# An antibody Fv against ribosomal protein uS11

The surface covered by this binder consisted of a stretch of strand, a lysine-bearing loop and the neighbouring helices of small ribosomal subunit protein uS11 from Candidatus Hepatoplasma crinochetorum. All structures and outcomes here came from computation, with no assay behind them.

Target sequence: MAQAKKVTKRKKVKKNIPSAIANIHSTFNNTIITITDAKGDTICWSSAGAIGFKGAKKSTPYAAQLVAQAVTKSAIDNGVKTISIRIKGVGPGKDSALRQFQASNIEVSDIKNVTPIPHNGVKKPKKFRRR

Starting Fv: VH: QVQLVQSGAEVKKPGSSVKVSCKASGYNFNFKATHWVRQAPGQGLEWIGYIVPIISHTEYNQKFKDKATITADESTNTAYMELSSLRSEDTAVYYCARQDEAFDYWGQGTLVTVSS VL: DIQMTQSPSTLSASVGDRVTITCSASSSISELHWYQQKPGKAPKLLIYTVSNLESGVPARFSGSGSGTEFTLTISSLQPDDFATYYCHQDDEEPWTFGQGTKVEVK

Predicted complex (target, then binder):
Amino acid sequence: MAQAKKVTKRKKVKKNIPSAIANIHSTFNNTIITITDAKGDTICWSSAGAIGFKGAKKSTPYAAQLVAQAVTKSAIDNGVKTISIRIKGVGPGKDSALRQFQASNIEVSDIKNVTPIPHNGVKKPKKFRRR
Amino acid sequence: QVQLVQSGAEVKKPGSSVKVSCKASGYNFNFKATHWVRQAPGQGLEWIGYIVPIISHTEYNQKFKDKATITADESTNTAYMELSSLRSEDTAVYYCARQDEAFDYWGQGTLVTVSS
Amino acid sequence: DIQMTQSPSTLSASVGDRVTITCSASSSISELHWYQQKPGKAPKLLIYTVSNLESGVPARFSGSGSGTEFTLTISSLQPDDFATYYCHQDDEEPWTFGQGTKVEVK
């Protein structure tokens, strides 16, 4: 077994959620990844825009790789050991995000490509936040 | 609620280094890009670079790639920028800023004065 | 690099005036923002992505434009609006600001 599948020791685990679902939503303009528990409650999420990419760079495979890296680290910090991956969309970042999860120190239990139909779990834009 | 608090003003000699801090509160610091922007006295704004703390991802304006080093400490919600080989033209107010759609929250600024 | 040029550099105006500031980009962009800065203070976001008003910013501020030409408009200048205004593009790195437009009391 590859060393990369082993969960490394961490100083802090906010939640003890051994299994989670990674939802990859890849469009021609962006990649959004949401990690949820089995009940569908969000553990963490990120997007190409959230990690600082702008314009044409948001749609790159590299941006998608970094989004996947960011949410994987947060999932591990919350005690996640295993993820199931759900892929939606036709954008260029989906394969890169998937490869990043598979190369990470987290176990991937299954991978499903779903049709590009909006899910109820799509997060609202940040501009609805109170300030 | 969202707040960025920077370290105090610094007076430095040419050739030395300075490390400016930016402590964030009221939001998920680790997932947000924190930018550094400078403003020389009486001048406009100049983008330096940013960090996304959770993965230590940085991008730099090429002009500053050999001048500035941007880091972050996730445990203290603090971003840092170290400026090396200081020269008099590095005298400026240095701001940190959070990126949302744009720079929606800014630190109060840190004046770095480089004098012989 | 994309150069951002603001016009005018300085503008004298009275309370109640309609103020228009322009920002020209050296190549076409779609990500442009406007900031207000008062002496001794950090910039404050007014308008993001050309025309969207930031929360808490008075409705007298508006933004418009496309391609290489963008405007910030203050429909009726108030005492609190005497400040320096910057446009900012983050469409292409390095991200660049206009040189600023100072709006001062006539």
């Amino acid at each position: 077994m590859a060393q990369a599948k082993k969960v490394t020791k961490r100083k802090k685990v906010k939640k003890n959620i051994p299994s989670a679902i990674a939802n990859i939503h890849s469009t021609f303009n962006n990649t959004i990844i949401t990690i949820t528990d089995a009940k569908g409650d969000t553990i963490c999420w990120s997007s190409a825009g959230a990690i600082g990419f702008k314009g044409a760079k948001k749609s790159t495979p590299y941006a998608a790789q970094l989004v996947a890296q960011a949410v994987t680290k947060s999932a591990i910090d919350n005690g996640v050991k295993t993820i199931s991956i759900r892929i939606k969309g036709v954008g260029p970042g989906k394969d890169s995000a998937l490869r990043q999860f598979q190369a990470s120190n987290i176990e991937v239990s299954d991978i499903k490509n779903v049709t590009p139909i909006p899910h109820n779990g799509v997060k609202k834009p940040k501009k609805f936040r109170r300030r | 609620q969202v707040q960025l608090v920077q370290s105090g003003a610094e007076v430095k000699k040419p050739g030395s280094s300075v490390k400016v801090s930016c402590k964030a509160s009221g939001y998920n610091f680790n997932f947000k890009a924190t930018h550094w922007v400078r403003q020389a006295p009486g001048q406009g704004l100049e983008w330096i670079g940013y960090i996304v703390p959770i993965i230590s991802h940085t991008e730099y304006n090429q002009k500053f790639k050999d001048k500035a080093t941007i880091t972050a400490d996730e445990s203290t919600n603090t971003a840092y920028m170290e400026l090396s080989s200081l020269r008099s033209e590095d005298t400026a107010v240095y701001y940190c800023a959070r990126q949302d759609e744009a720079f929606d929250y800014w630190g109060q600024g840190t004046l770095v004065t480089v004098s012989s | 690099d994309i150069q951002m040029t603001q016009s005018p550099s300085t503008l004298s105006a009275s309370v109640g005036d309609r103020v228009t500031i322009t920002c020209s980009a050296s190549s076409s962009i779609s990500e442009l923002h406007w900031y207000q800065q008062k002496p001794g203070k950090a910039p404050k976001l007014l308008i993001y992505t050309v025309s969207n008003l930031e929360s808490g910013v008075p409705a007298r501020f508006s933004g418009s434009g496309s391609g290489t030409e963008f405007t910030l408009t203050i429909s009726s200048l108030q005492p609190d609006d005497f400040a320096t205004y910057y446009c900012h593009q983050d469409d292409e790195e390095p991200w660049t600001f206009g040189q600023g437009t100072k709006v001062e009391v006539k």

HC and LC mark residues of the binder's heavy and light chains, numbered sequentially along each chain rather than by an antibody scheme. At the outset, HC CDR-H1 and CDR-H2 lay along the target helix spanning L66 to S74, while CDR-H3 and LC CDR-L3 met target K54 and K57. A script chose the replacements, and each candidate was built on and compared with the incumbent, the best design up to that point.

## 1. HC I55V

The HC I55V variant was predicted to bind about as well as the incumbent. In CDR-H2, valine kept isoleucine's contacts with target L66, Q69 and A70, and HC H57 picked up target F53. A slightly smaller branched side chain apparently covered this helix face adequately. The starting design remained the incumbent.

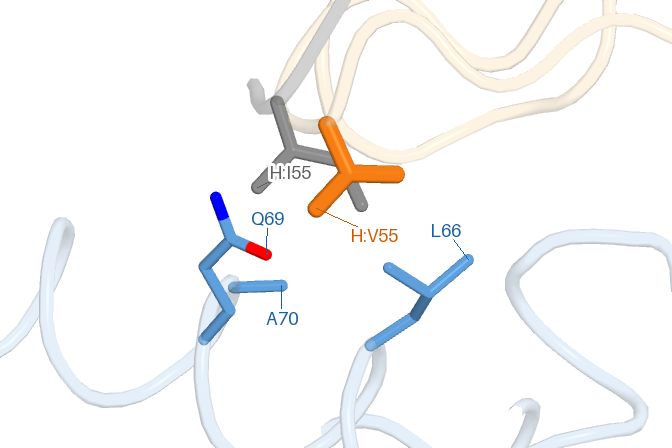
HC I55V beside target L66, Q69 and A70, with the old side chain gray, the new one orange and the target's residues blue. Throughout, dashed lines are the polar contacts of just the one model drawn; the text counts only contacts that most of the models share.

## 2. HC D104G

HC D104G looked neutral for predicted binding. Neither aspartate nor glycine at this CDR-H3 position made a lasting contact with the target, which probably explains why losing the charge mattered little. The replacement was not kept.

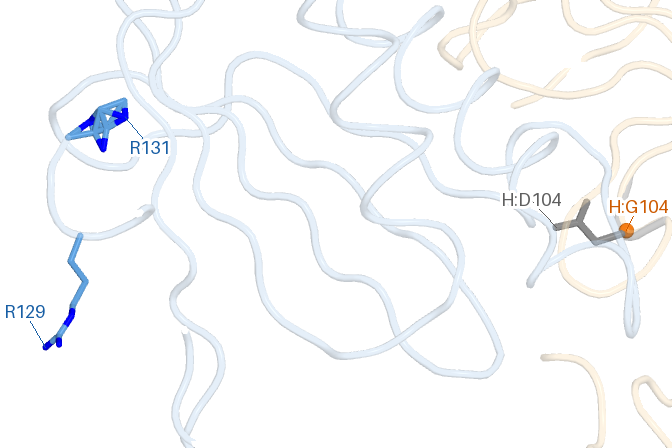
HC D104G, shown with target R129 and R131.

## 3. HC F31L

With HC F31L swapped in, the Fv became a stronger binder in the model. Phenylalanine in CDR-H1 had rested against target S46, A70 and S74, and leucine kept only the latter two. Elsewhere, HC A33 gained a backbone hydrogen bond with target A50, HC Q99 bonded to the backbone of target G49, and HC E101 formed a salt bridge with target K54. In this background, the smaller side chain may have let those polar groups settle closer. This candidate became the incumbent.

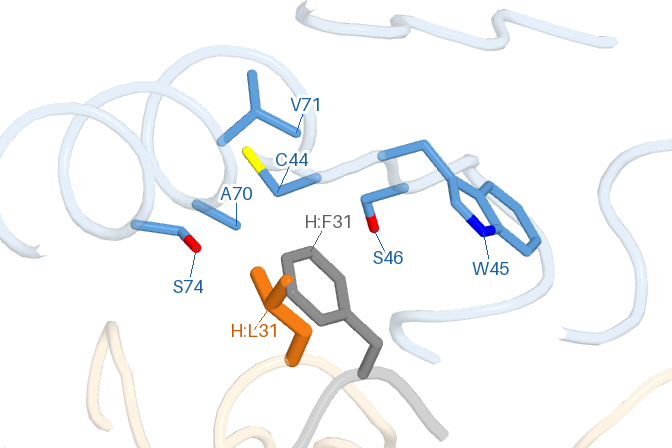
HC F31L among target C44, W45, S46, A70, V71 and S74.

## 4. HC N28V and HC K32R

With HC N28V and HC K32R in place, the binder matched the incumbent in predicted binding. Both CDR-H1 positions were peripheral. Asparagine had only grazed target S74, and valine made no persistent contact. Lysine had brushed target A50, and arginine, also positive, brushed both A50 and W45. LC E31 lost its hydrogen bond to the backbone of target G55, at no evident net cost. Neither replacement was retained from this candidate.

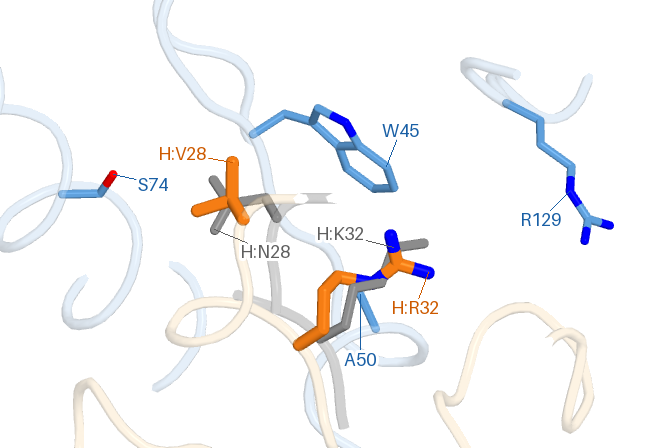
HC N28V and HC K32R with target W45, A50, S74 and R129.

## 5. LC D91W

The LC D91W variant was expected to bind about as well as the incumbent. The CDR-L3 aspartate had skimmed target K54, G55 and A56, whereas tryptophan lay against G55, where the lack of a side chain leaves backbone exposed. HC Y50 gained a hydrogen bond to the backbone of target G52, but the HC E101 salt bridge to target K54 and the LC E31 bond to target G55 disappeared. Gains and losses plausibly cancelled, and the incumbent stood.

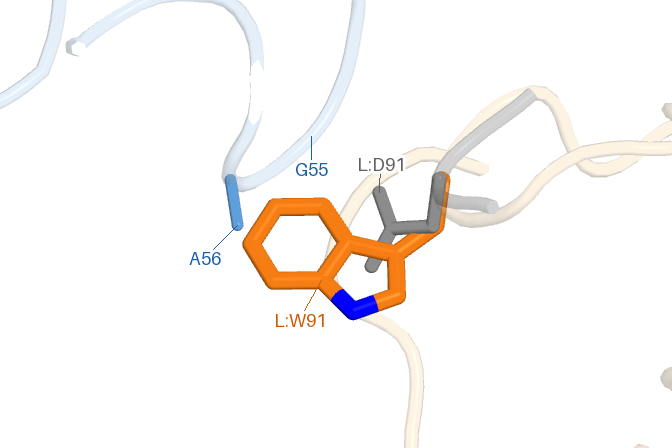
LC D91W next to target G55 and A56.

## 6. HC K32R and HC H57Y

Together, HC K32R and HC H57Y appeared to help predicted binding. Arginine, like lysine, only brushed target A50. In CDR-H2, histidine had contacted target L66, while tyrosine reached F53, Y62 and L66, a hydrophobic cluster suited to a larger aromatic ring. LC E31 again lost its bond to target G55. The contacts suggest that tyrosine mattered more, although it was never tested alone. Both replacements entered the new incumbent.

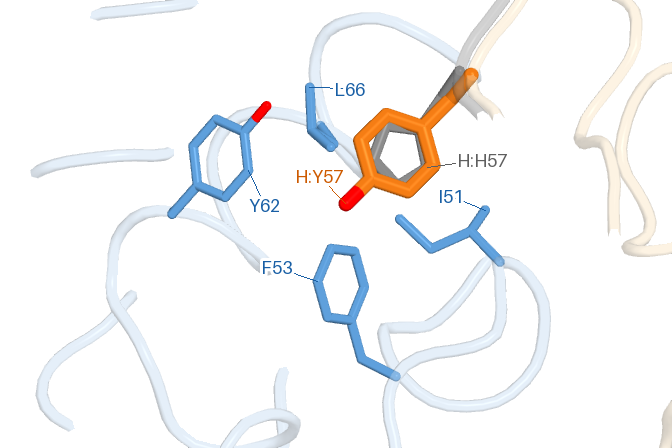
HC H57Y with target I51, F53, Y62 and L66.

## 7. HC Y57E, LC D90E and LC D91S

Swapping in HC Y57E, LC D90E and LC D91S gave a much weaker binder in the prediction. Glutamate at HC 57 kept target L66 but lost F53 and Y62, putting a charge beside a nonpolar patch. In CDR-L3, LC E90 preserved the contact with target K54 and added a salt bridge to it, while LC S91 gave up aspartate's light contacts with the target loop. Losing the ring is a plausible cause, but the three effects could not be separated. All were discarded.

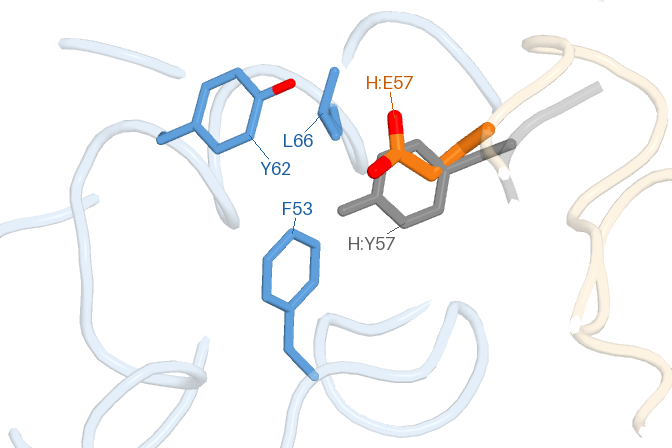
HC Y57E facing target F53, Y62 and L66.

## 8. HC I55F

Carrying HC I55F, the binder fell far short of the incumbent in modelled binding. Phenylalanine retained target Q69 and A70 but lost L66, and the Fv moved on the target. HC Y57 came away from target F53 and L66, and LC E93 lost its salt bridge to target K57, although LC E31 gained contact with target G55. Since valine had been tolerated, the ring was probably too bulky or the wrong shape for this spot. Isoleucine stayed.

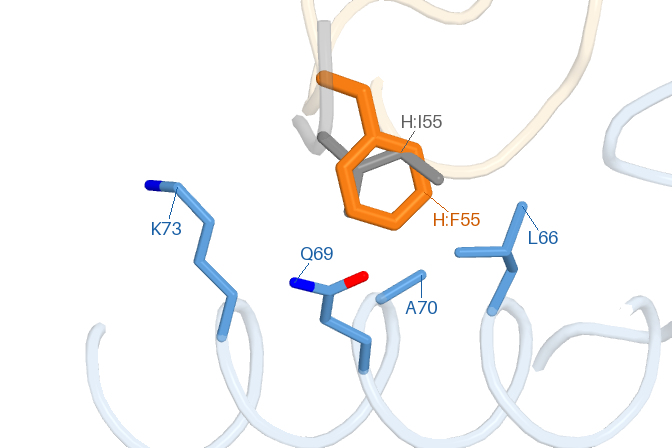
HC I55F beside target L66, Q69, A70 and K73.

## 9. HC L31F, HC Q99I and LC D90T

The variant combining HC L31F, HC Q99I and LC D90T was predicted to bind far better. The restored phenylalanine extended leucine's contacts with target A70 and S74 to S46 and V71. In CDR-H3, glutamine had only skimmed target G49, G52 and K54, whereas isoleucine sat firmly against G52 and K54. LC T90 stayed against target K54, as aspartate had. Lysine's long hydrocarbon stem can accommodate such uncharged neighbours.

The binder also repositioned. HC A33 moved its backbone hydrogen bond from target A50 to I51, though it lost its packing against I51. HC Y50 traded target G52 for F53 and a hydrogen bond to K57. Because leucine had won earlier, the preference at HC 31 may depend on its surroundings, and no single replacement could be credited. All three passed into the new incumbent.

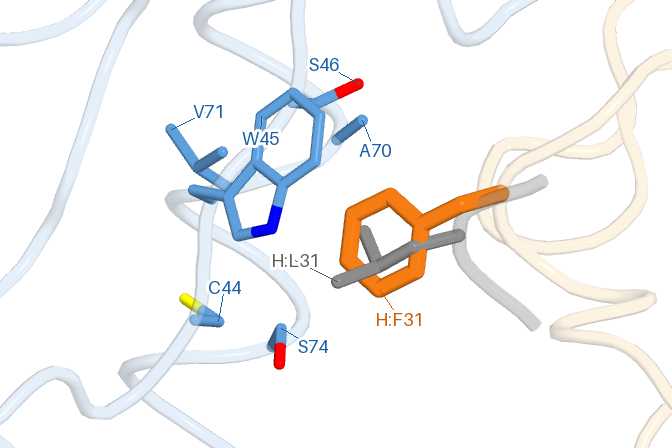
HC L31F among target C44, W45, S46, A70, V71 and S74.

## 10. HC Y50N and HC V52A

The pairing of HC Y50N and HC V52A seemed to hurt predicted binding severely. Both shortened CDR-H2 side chains. Asparagine lost tyrosine's contact with target F53 and its bond to K57, merely grazing G52, while alanine still met target I51 as valine had. The Fv shifted, separating HC F31 from target V71 and HC I54 from target S74. New polar contacts, including a salt bridge from LC E31 to target K58, evidently did not make up for the lost packing. The incumbent was unchanged.

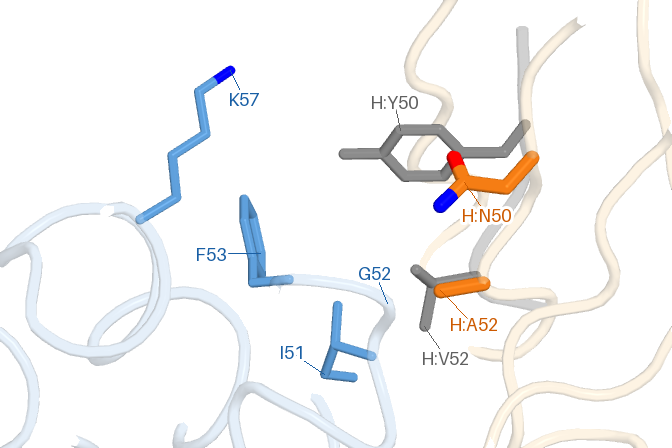
HC Y50N and HC V52A with target I51, G52, F53 and K57.

## 11. HC F31D and HC I54K

Once HC F31D and HC I54K were swapped in, the model gave a far weaker binder. Aspartate abandoned the site formed by target S46, A70, V71 and S74, only brushing A50 and I51. Lysine in CDR-H2 kept isoleucine's contacts with target A70 and K73 and hydrogen-bonded to the K73 and S74 positions, but lost the packing against S74. As the binder moved, HC E101 gained bonds to target K54, while HC Y50 and HC Y57 lost interactions with target K57. Charged groups probably suited this helix face poorly, though neither was tested alone. Both were dropped.

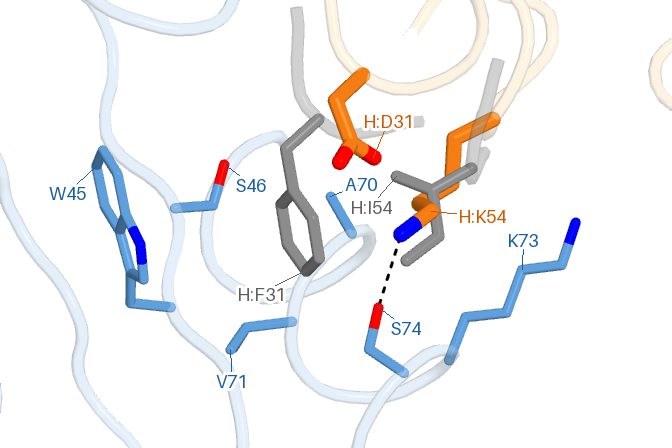
HC F31D and HC I54K with target W45, S46, A70, V71, K73 and S74.

## 12. HC R32Y and LC D91V

With HC R32Y and LC D91V in place, the binder greatly underperformed the incumbent in the prediction. Arginine had lightly touched target A50 and I51, and aspartate had shared a backbone hydrogen bond with target A56. The variant could not be placed reliably on the target, so contacts could not explain the drop. Neither replacement was kept.

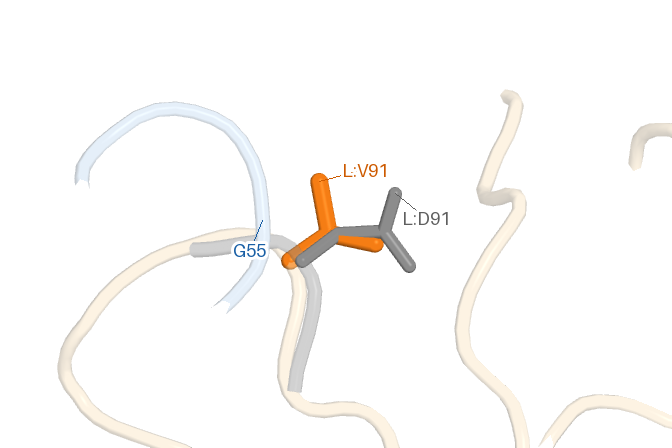
LC D91V near target G55, with the variant laid onto the earlier design's pose.

## 13. HC Y50D

The HC Y50D variant was computed to bind far worse. Aspartate only grazed target I51, losing tyrosine's contact with F53 and hydrogen bond to K57. HC Y57 also lost target K57, and LC D91 lost its backbone bond with target A56. This single replacement showed that tyrosine mattered in the model. As with asparagine, a short polar side chain probably lacked the necessary reach and ring surface. The incumbent held.

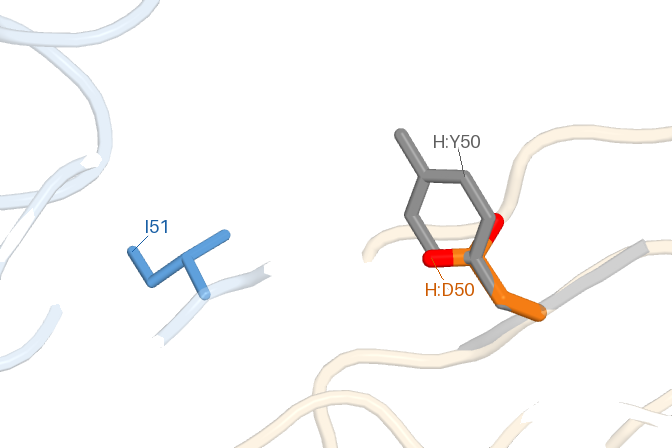
HC Y50D near target I51, with the old binder laid onto the new pose.

## 14. HC I55S, LC E31W and LC T90Y

The combination of HC I55S, LC E31W and LC T90Y appeared very damaging to predicted binding. It removed the isoleucine covering target L66, Q69 and A70, the CDR-L1 glutamate bonded to the backbone of target G55, and the threonine against target K54. No trustworthy arrangement of the complex emerged, leaving lost helix coverage and crowding by the new rings as conjectures. None was carried forward.

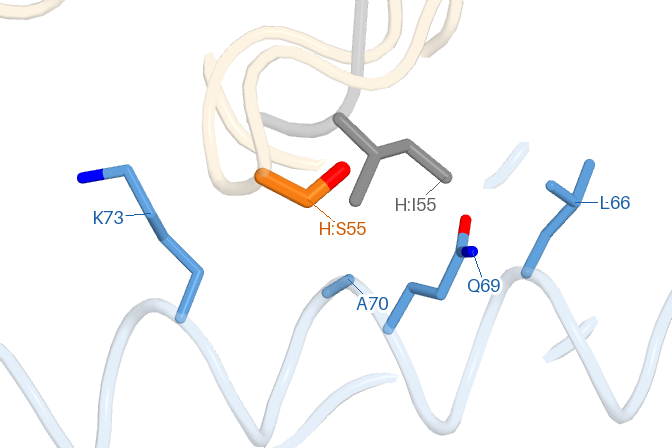
HC I55S beside target L66, Q69, A70 and K73.

## The resulting design

Candidate 9 was the best overall, with a confidently modelled interface and far better predicted binding than the start. It carried HC K32R, HC H57Y, HC Q99I and LC D90T, with HC 31 back at phenylalanine.

Final Fv: VH: QVQLVQSGAEVKKPGSSVKVSCKASGYNFNFRATHWVRQAPGQGLEWIGYIVPIISYTEYNQKFKDKATITADESTNTAYMELSSLRSEDTAVYYCARIDEAFDYWGQGTLVTVSS VL: DIQMTQSPSTLSASVGDRVTITCSASSSISELHWYQQKPGKAPKLLIYTVSNLESGVPARFSGSGSGTEFTLTISSLQPDDFATYYCHQTDEEPWTFGQGTKVEVK

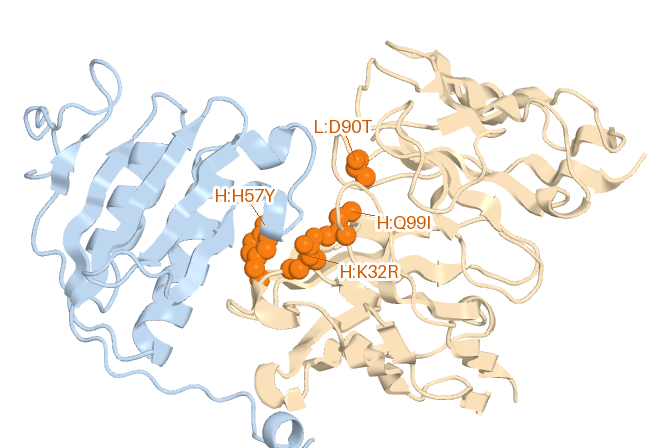
The whole final complex, with the target pale blue, the binder pale orange and the side chains that differ from the start as orange spheres.

## What the predictions favor

The predictions favored hydrophobic coverage of the target helix from L66 to S74: phenylalanine or leucine at HC 31 depending on context, isoleucine at HC 54, and isoleucine or valine at HC 55. Tyrosines at HC 50 and HC 57 shared target F53 and K57, with HC Y57 also reaching target Y62 and L66.

Around target K54, the best design placed uncharged HC I99 and LC T90 alongside LC W95. Acidic partners lay further out, with HC E59 and LC E93 at target K57 and HC E74 at target K73.

The clearest things to avoid were a short polar residue at HC 50 and phenylalanine at HC 55. Charges at HC 31, HC 54 and HC 57 also looked unfavorable, though only in combinations. New salt bridges did not rescue candidates that had lost their aromatic packing.